The target is ferritin from Actinomycetes.

Target sequence: MDEKLQTLLNEQVNNEHGAALIYTQLAYEMDNLSFPGMRDWFFKQAEEEREHAQKFAEHLLDRGYRVELEDIQVGSVKAATPLDAFEASLAHEQKVSEQIREIARTADAAGDLDSRGLINWFLEEQVEEESSVSEIIDQLKLVGNDGSGLLRVDGSLAQR

Starting minibinder sequence: SREGLLSDADLEEAYRYMSPREQKYARQFVEVENEQVRKILDADGAEARELREVIKEDLYQLMRDTLRYLSRGAAEAFEAFIRRELEEFFARV

A model of the two together, with the target as the first chain:
Amino acid sequence: MDEKLQTLLNEQVNNEHGAALIYTQLAYEMDNLSFPGMRDWFFKQAEEEREHAQKFAEHLLDRGYRVELEDIQVGSVKAATPLDAFEASLAHEQKVSEQIREIARTADAAGDLDSRGLINWFLEEQVEEESSVSEIIDQLKLVGNDGSGLLRVDGSLAQR
Amino acid sequence: SREGLLSDADLEEAYRYMSPREQKYARQFVEVENEQVRKILDADGAEARELREVIKEDLYQLMRDTLRYLSRGAAEAFEAFIRRELEEFFARV
Repeated sequence: MDEKLQTLLNEQVNNEHGAALIYTQLAYEMDNLSFPGMRDWFFKQAEEEREHAQKFAEHLLDRGYRVELEDIQVGSVKAATPLDAFEASLAHEQKVSEQIREIARTADAAGDLDSRGLINWFLEEQVEEESSVSEIIDQLKLVGNDGSGLLRVDGSLAQR
Repeated sequence: SREGLLSDADLEEAYRYMSPREQKYARQFVEVENEQVRKILDADGAEARELREVIKEDLYQLMRDTLRYLSRGAAEAFEAFIRRELEEFFARV
């Protein structure tokens, strides 16, 4: 495996665990704001990000490479409103999408055919992740500060 | 409850069986319930009639959603109280 590709894949294991912690923090912010459905939605997202980390880790392990976890920074994650939280989520998903694109470009430059299935899976996954968060943002913009509207969105998001 | 508006005093018994976290969820529903009731009270007769059925259905659904986050005993007490207050309010308007 190309050395740069291996480094980026190992970094992505850490980045996906970092995403899980960011989503966990956003779940705590939603509980603080009294939106338990949105809290549960973010907890589910955190679980999915841990699964994403494992997919990158299994690829490295299957190819005979060591996986190394390092210090992970959550950063300052605060949300005054549900809209703030989901906008932060979209910004984070867009960052992850660019990380996946860099892995894709590096694999192509190295002629690494064995990572193609993994990378394509994530490129498609990121399109869906950005779209899903964008739709929730659009709903939150429509309801604004209307309390019944916010609780209706919260109830719908509790459905996993 | 005065005119369907609910205060902490009205809910004192139901809140007694709730944890602070459960009370936070229930208070969020009560704030929304009061907001919706006030929309009906502030509307003229024709508009109030139109709002009545939409708001009634919405409030029952939002109450059911809130109950999901309460312990069984707290949920039973809260549901019984809220249903009684909403039934009395909607019978009057």

All structures and outcomes here are computational predictions, and none has been tested by experiment.

Problem: The starting binder is the first reference. How does a mutant with Y25H in helix 2 and Y69L in helix 3 compare?

Solution: Computed binding goes down sharply. In the reference, binder Y25 hydrogen-bonds to target D31 and R39 and rests against S34 and P36, while binder Y69 also covers target P36. The mutant cannot be placed reliably. Aromatic rings pack well on proline, so either tyrosine may matter. The reference changes only when a mutant improves on it, so both stay.

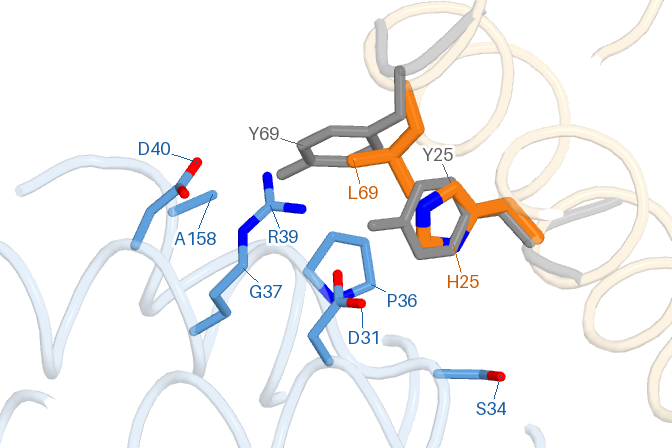
Y69L and Y25H are overlaid on the reference pose near target D31, P36 and R39, with old side chains gray, new ones orange and target residues blue. Here and below, any dashes link polar atoms that lie close in one sampled model; the text goes by what most predictions agree on, which may be fewer bonds.

Problem: What happens with Q28E and E35L, both in binder helix 2?

Solution: Predicted affinity decreases greatly. Binder Q28 hydrogen-bonds to the backbone of target L33 and S34, whereas binder E35 only grazes target G147. No dependable model of the complex emerges. Glutamate lacks glutamine's hydrogen-bond donor, which may be the difficulty.

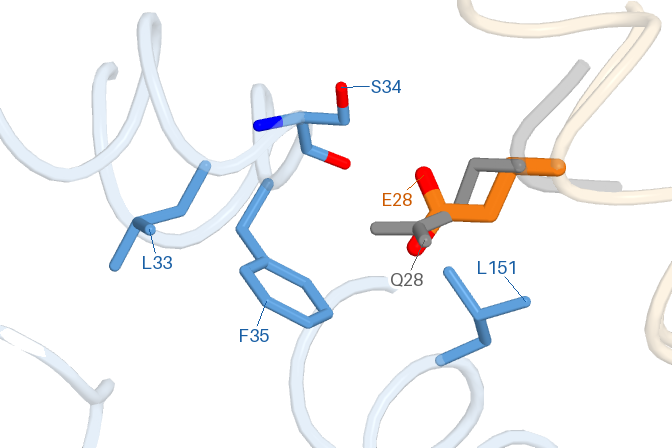
Q28E is shown with target L33, S34, F35 and L151.

Problem: How does the binder respond to E35V in helix 2 with L62K in helix 3?

Solution: The calculation disfavors the pair. Binder L62 lies against target S148, L151 and R152. Lysine gains a hydrogen bond to S148, as does binder D58, but brings positive charge close to target R152, a plausible cost. Binder V35 makes no lasting contact, and the links from binder Q28 to target L33 and binder K39 to target D146 disappear.

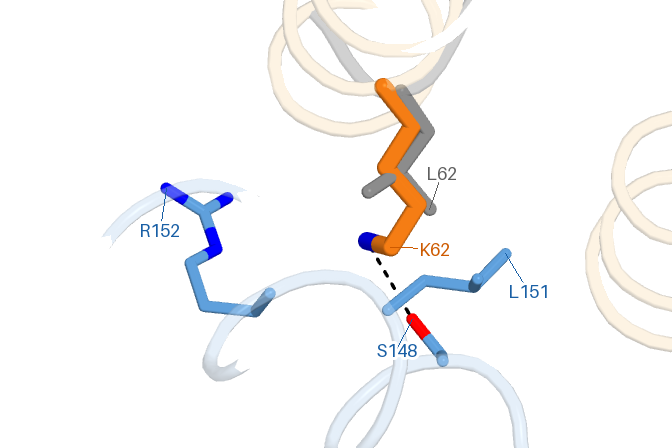
L62K appears beside target S148, L151 and R152.

Problem: What is the effect of placing valine in both helices, with Q28V and Y69V?

Solution: Computed binding drops steeply, and the mutant's position is uncertain. Valine's short side chain cannot reproduce the hydrogen bonds from binder Q28 to the target backbone, and it offers target P36 less surface than tyrosine does. Either loss could contribute.

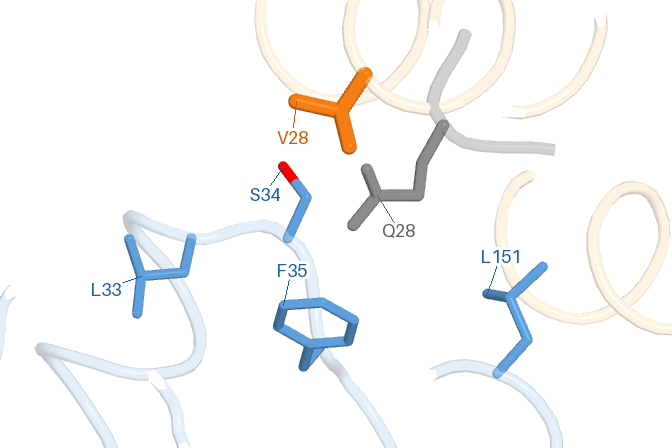
Q28V is drawn among target L33, S34, F35 and L151.

Problem: Where does predicted affinity go with Y25N and L62D?

Solution: It decreases by a wide margin, with no reliable binding arrangement. The substitutions remove the ring lying on target S34 and P36 and the leucine lying on target L151. Small polar residues probably cover these surfaces poorly.

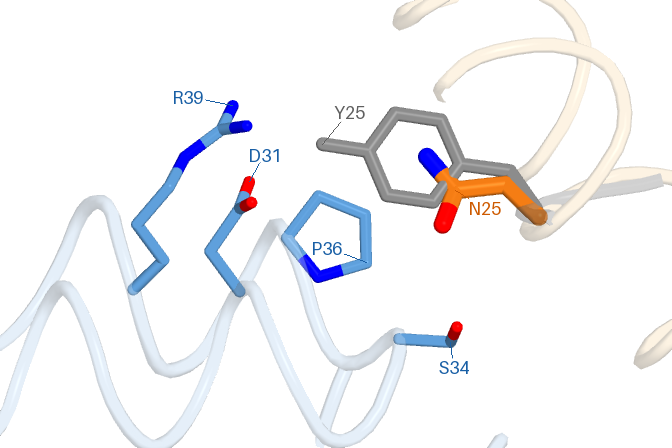
Y25N is shown with target D31, S34, P36 and R39.

Problem: What if L62D is instead paired with R68K, also in helix 3?

Solution: Computed binding goes down. Binder D62 still touches target L151 and forms a salt bridge with R152, but no longer packs against S148. Binder K24 loses its packing with target S34, binder Q28 loses its packing with target L151, and binder position 68 gives up its faint contacts. The new charge pair apparently cannot repay these losses.

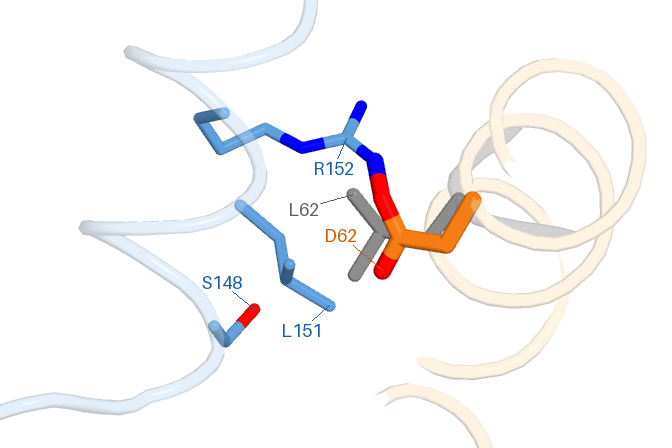
L62D appears with target S148, L151 and R152.

Problem: How do Q36E in helix 2 and D65N in helix 3 fare?

Solution: Predicted affinity increases, and this mutant becomes the reference. Binder Q36 only brushes target D146 and S148, while E36 settles against S148 despite the like charge of D146 nearby. Binder N65 stays peripheral, lightly touching target L151 as well as G155. Closer packing may help, but the contacts do not clearly explain the gain or assign it to one substitution.

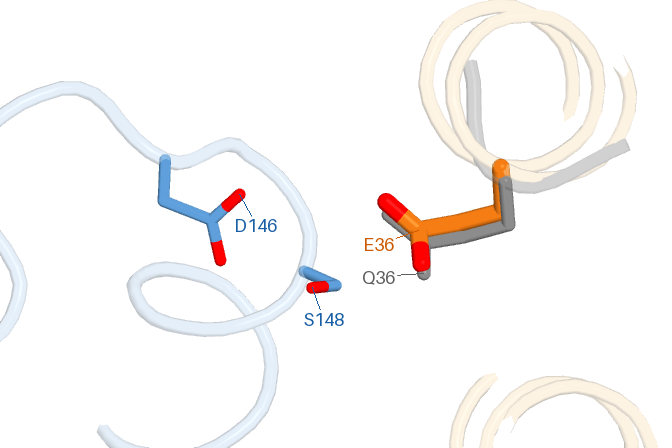
Q36E is drawn beside target D146 and S148.

Problem: What do L62M and Y69R, both in helix 3, do to this reference?

Solution: They are strongly disfavored by the calculation, which finds no trustworthy placement. In the reference, binder L62 meets target S148 and L151, and binder Y69 meets target P36. Both replacements are more flexible, and the arginine might also be repelled by target R39.

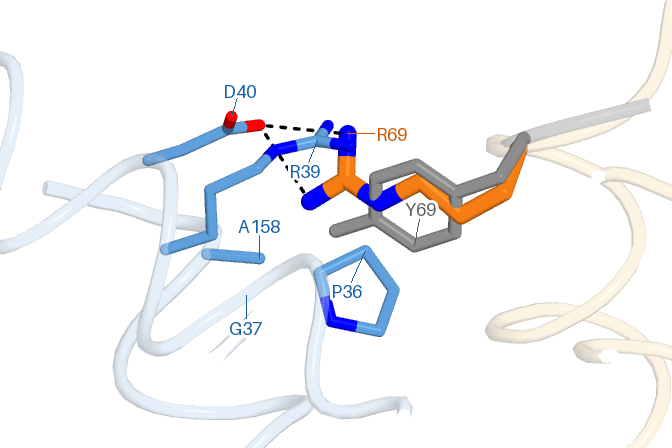
Y69R is shown near target P36, R39 and D40.

Problem: What follows from the helix 2 substitutions K24R and F29Y?

Solution: Computed binding goes up, and both join the reference. Binder R24 keeps the lysine's salt bridge and backbone hydrogen bond with target D31, and it hydrogen-bonds to target S34 where lysine only packed. Binder position 29 skims target L151 with either ring. Arginine's broad array of donors is a plausible source of the gain, though it is not tested alone.

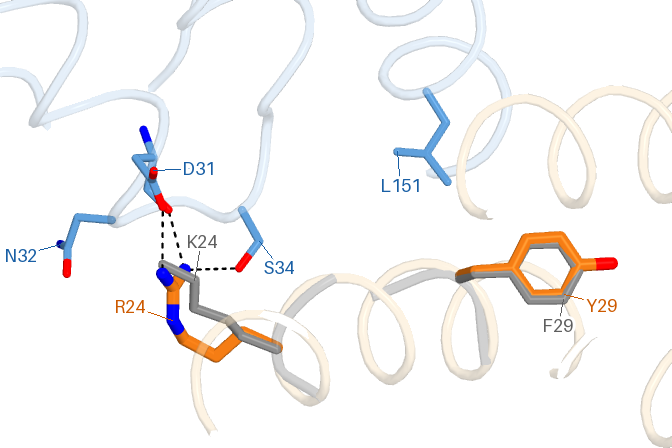
K24R and F29Y appear with target D31, N32, S34 and L151.

Problem: How does a mutant carrying Y25W and E35Q compare?

Solution: Predicted affinity falls sharply. Binder W25 packs against target S34, P36 and R39, but the tyrosine's hydrogen bonds to D31 and R39 are gone. Binder Q28 shifts its backbone hydrogen bond from target L33 to S34, while binder position 35 remains marginal. This suggests that position 25 needs tyrosine's hydroxyl as well as a ring.

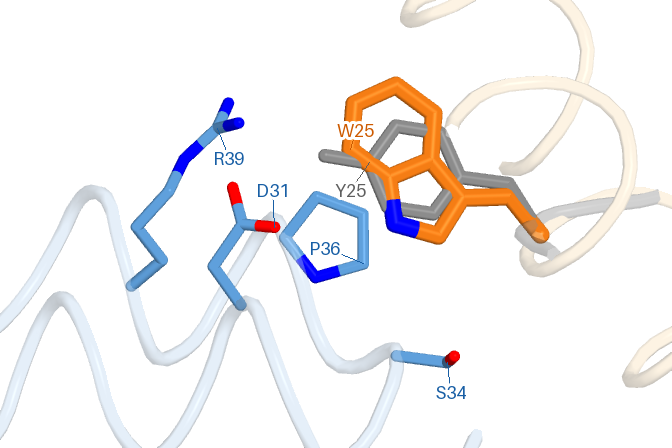
Y25W is drawn with target D31, S34, P36 and R39.

Problem: What results from combining Y25R with E36D?

Solution: Computed binding goes far down, leaving the complex poorly defined. Arginine could in principle pair with target D31, but it removes the ring from target P36 and brings positive charge toward R39. The shorter aspartate may also miss target S148 while remaining near the negative D146.

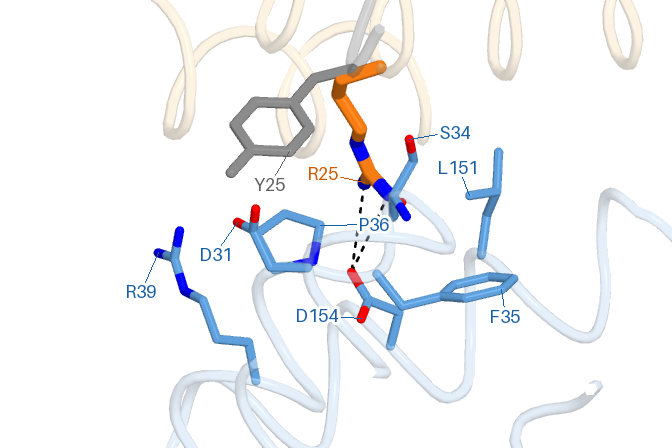
Y25R is shown among target residues including D31, S34, P36 and R39.

Problem: How does the calculation treat K39E in helix 2 with R68I in helix 3?

Solution: It disfavors them. The salt bridge from binder K39 to target D146 disappears, as do the glancing contacts of binder R68 with target G155, A158 and Q159. Binder E36 gains a hydrogen bond to target S148 and escapes the charge of D146, but this appears insufficient. The lost salt bridge is the likelier cost.

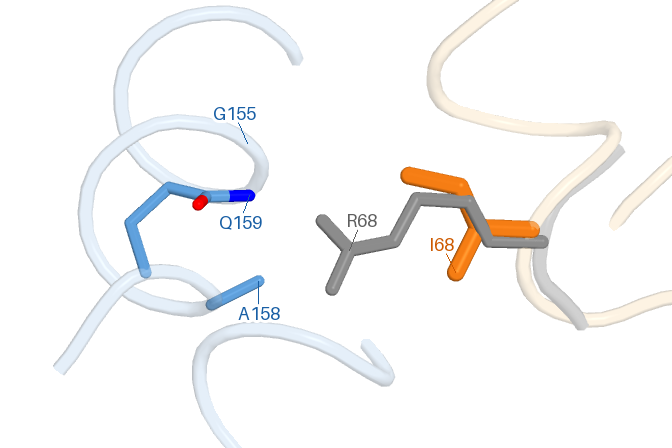
R68I appears beside target G155, A158 and Q159.

Problem: What comes of Y29K in helix 2 and D58E in helix 3?

Solution: A large decrease in predicted affinity follows. In the reference, binder Y29 has only slight contact with target L151, and binder D58 forms a salt bridge with target R152. Glutamate keeps the charge, so these contacts explain little, and the mutant has no reliable pose to inspect. Perhaps the ring supports the binder's own packing.

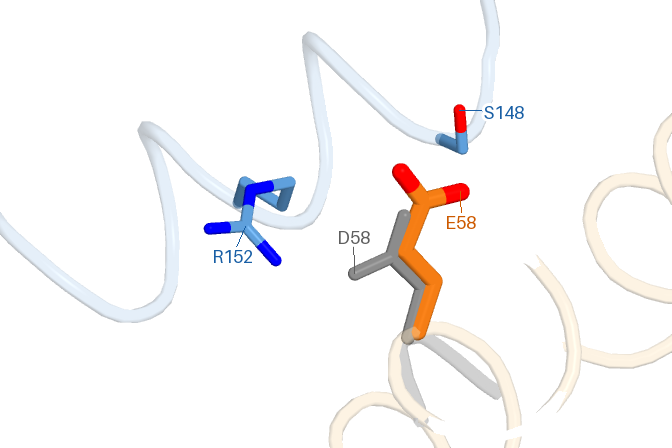
D58E is overlaid on the reference pose beside target S148 and R152.

Problem: Which way does computed binding move with Y25D and Y69W?

Solution: It goes down. Binder D25 retains only the contact with target P36, and binder R24 loses its hydrogen bond to target S34. Binder W69, however, extends beyond target P36 to G37, D40 and A158. That wider coverage might explain why the loss is milder than in other mutants lacking Y25, but Y69W is not tested separately.

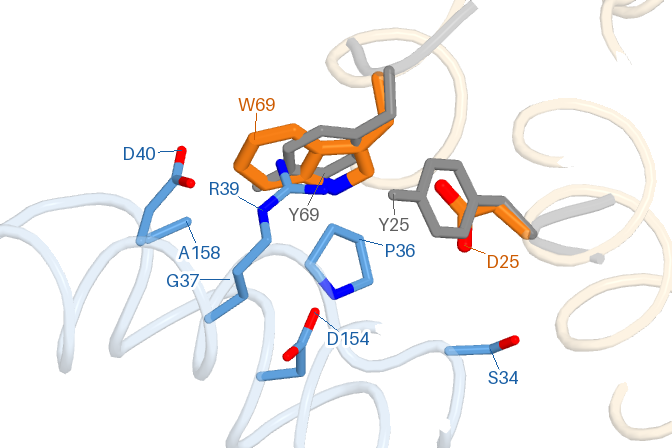
Y69W and Y25D are shown with target S34, P36, G37, R39, D40 and A158.

Problem: What happens when helix 2 receives R24H and V32R?

Solution: This mutant is heavily disfavored by the calculation and has no convincing placement. Histidine is shorter than arginine and mostly neutral, so it probably forfeits the salt bridge to target D31. Binder V32 fits against target G147, S148 and L151, where a long, charged arginine may lack room.

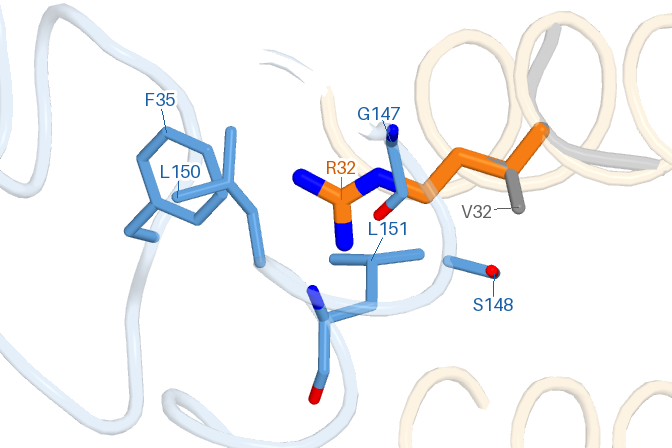
V32R is overlaid on the reference pose near target G147, S148 and L151.

Problem: How does the binder fare with Y25L and E36K?

Solution: Predicted affinity decreases steeply. Lysine at binder position 36 might be expected to complement target D146, but the model is too uncertain to show such a pairing. Leucine cannot supply the hydrogen bonds of binder Y25 to target D31 and R39, which may outweigh any benefit from the charge reversal.

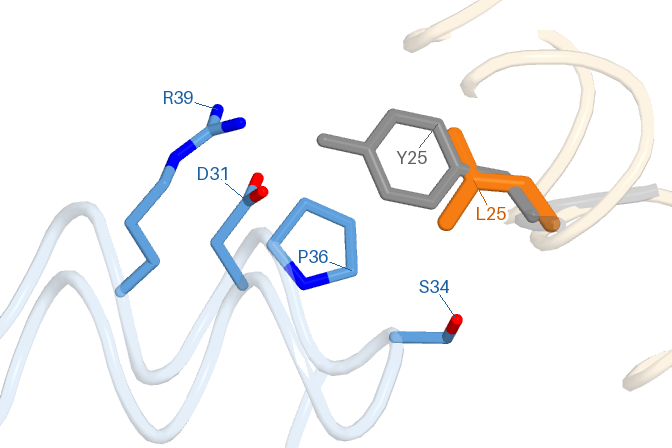
Y25L is drawn beside target D31, S34, P36 and R39.

Problem: What is the outcome of Y29N together with L62K?

Solution: Computed binding drops a long way, and no clear binding mode remains. Lysine again replaces the leucine next to target R152, while asparagine removes a ring near target L151. The loss exceeds that of the earlier L62K mutant, hinting that binder position 29 matters, although the references also differ.

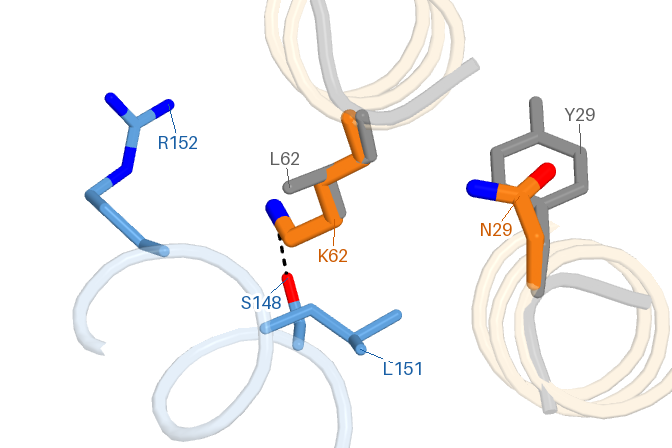
L62K and Y29N appear with target S148, L151 and R152.

Problem: What do E31A in helix 2 and Q61L in helix 3 do?

Solution: The calculation favors the pair, and both enter the reference. Neither binder position contacts the target consistently, before or after, so the contacts do not explain the gain. Alanine and leucine both suit helices and might stabilize the binder itself.

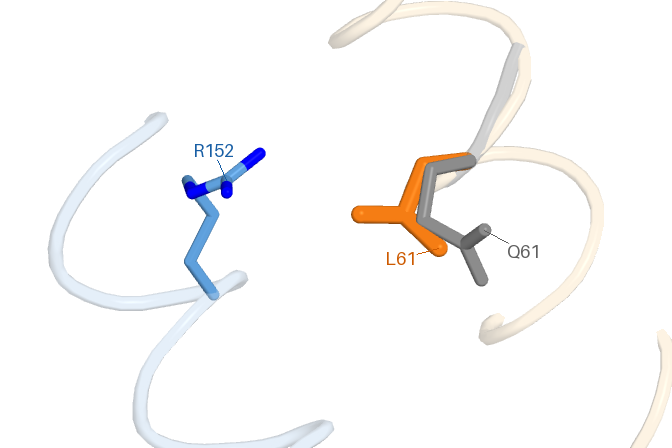
Q61L is shown with target R152.

The best design overall carries K24R, F29Y, E31A, Q36E, Q61L and D65N, and its predicted affinity is far above that of the starting binder.

Final sequence: SREGLLSDADLEEAYRYMSPREQRYARQYVAVENEEVRKILDADGAEARELREVIKEDLYLLMRNTLRYLSRGAAEAFEAFIRRELEEFFARV

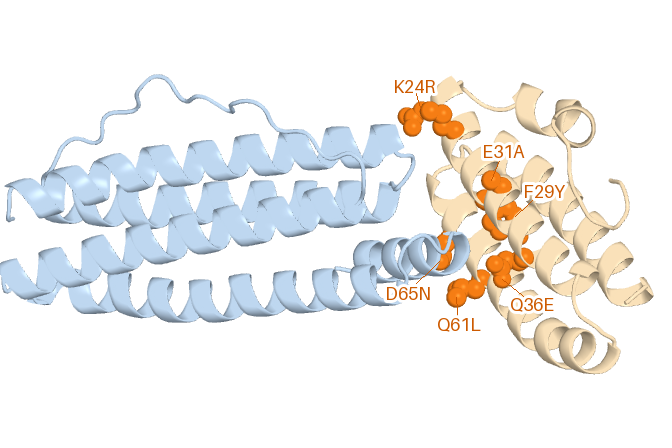
The whole final complex is shown with the target pale blue, the binder pale orange and the side chains that differ from the start as orange spheres.

The predictions favor a binder whose helices 2 and 3 span two target patches. For the patch from target D31 to R39, they favor positive residues at binder positions 21 and 24 to pair with target D31, glutamine at binder position 28 to bond to the target backbone, and rings at binder positions 25 and 69 against target P36. Binder Y25 has the most support, since it combines packing with hydrogen bonding and every mutant replacing it is disfavored.

For the patch from target D146 to R152, they favor the aliphatic binder residues V32 and L62 against target S148 and L151. Around these, binder E36 rests on target S148, binder K39 pairs with target D146, and binder D58 pairs with target R152.

The calculations argue against charge at binder positions 32 and 62, reversing the charge at 39, replacing Q28, and removing the rings at 29 or 69. Because every mutant carries two substitutions, these preferences for single positions remain inferences.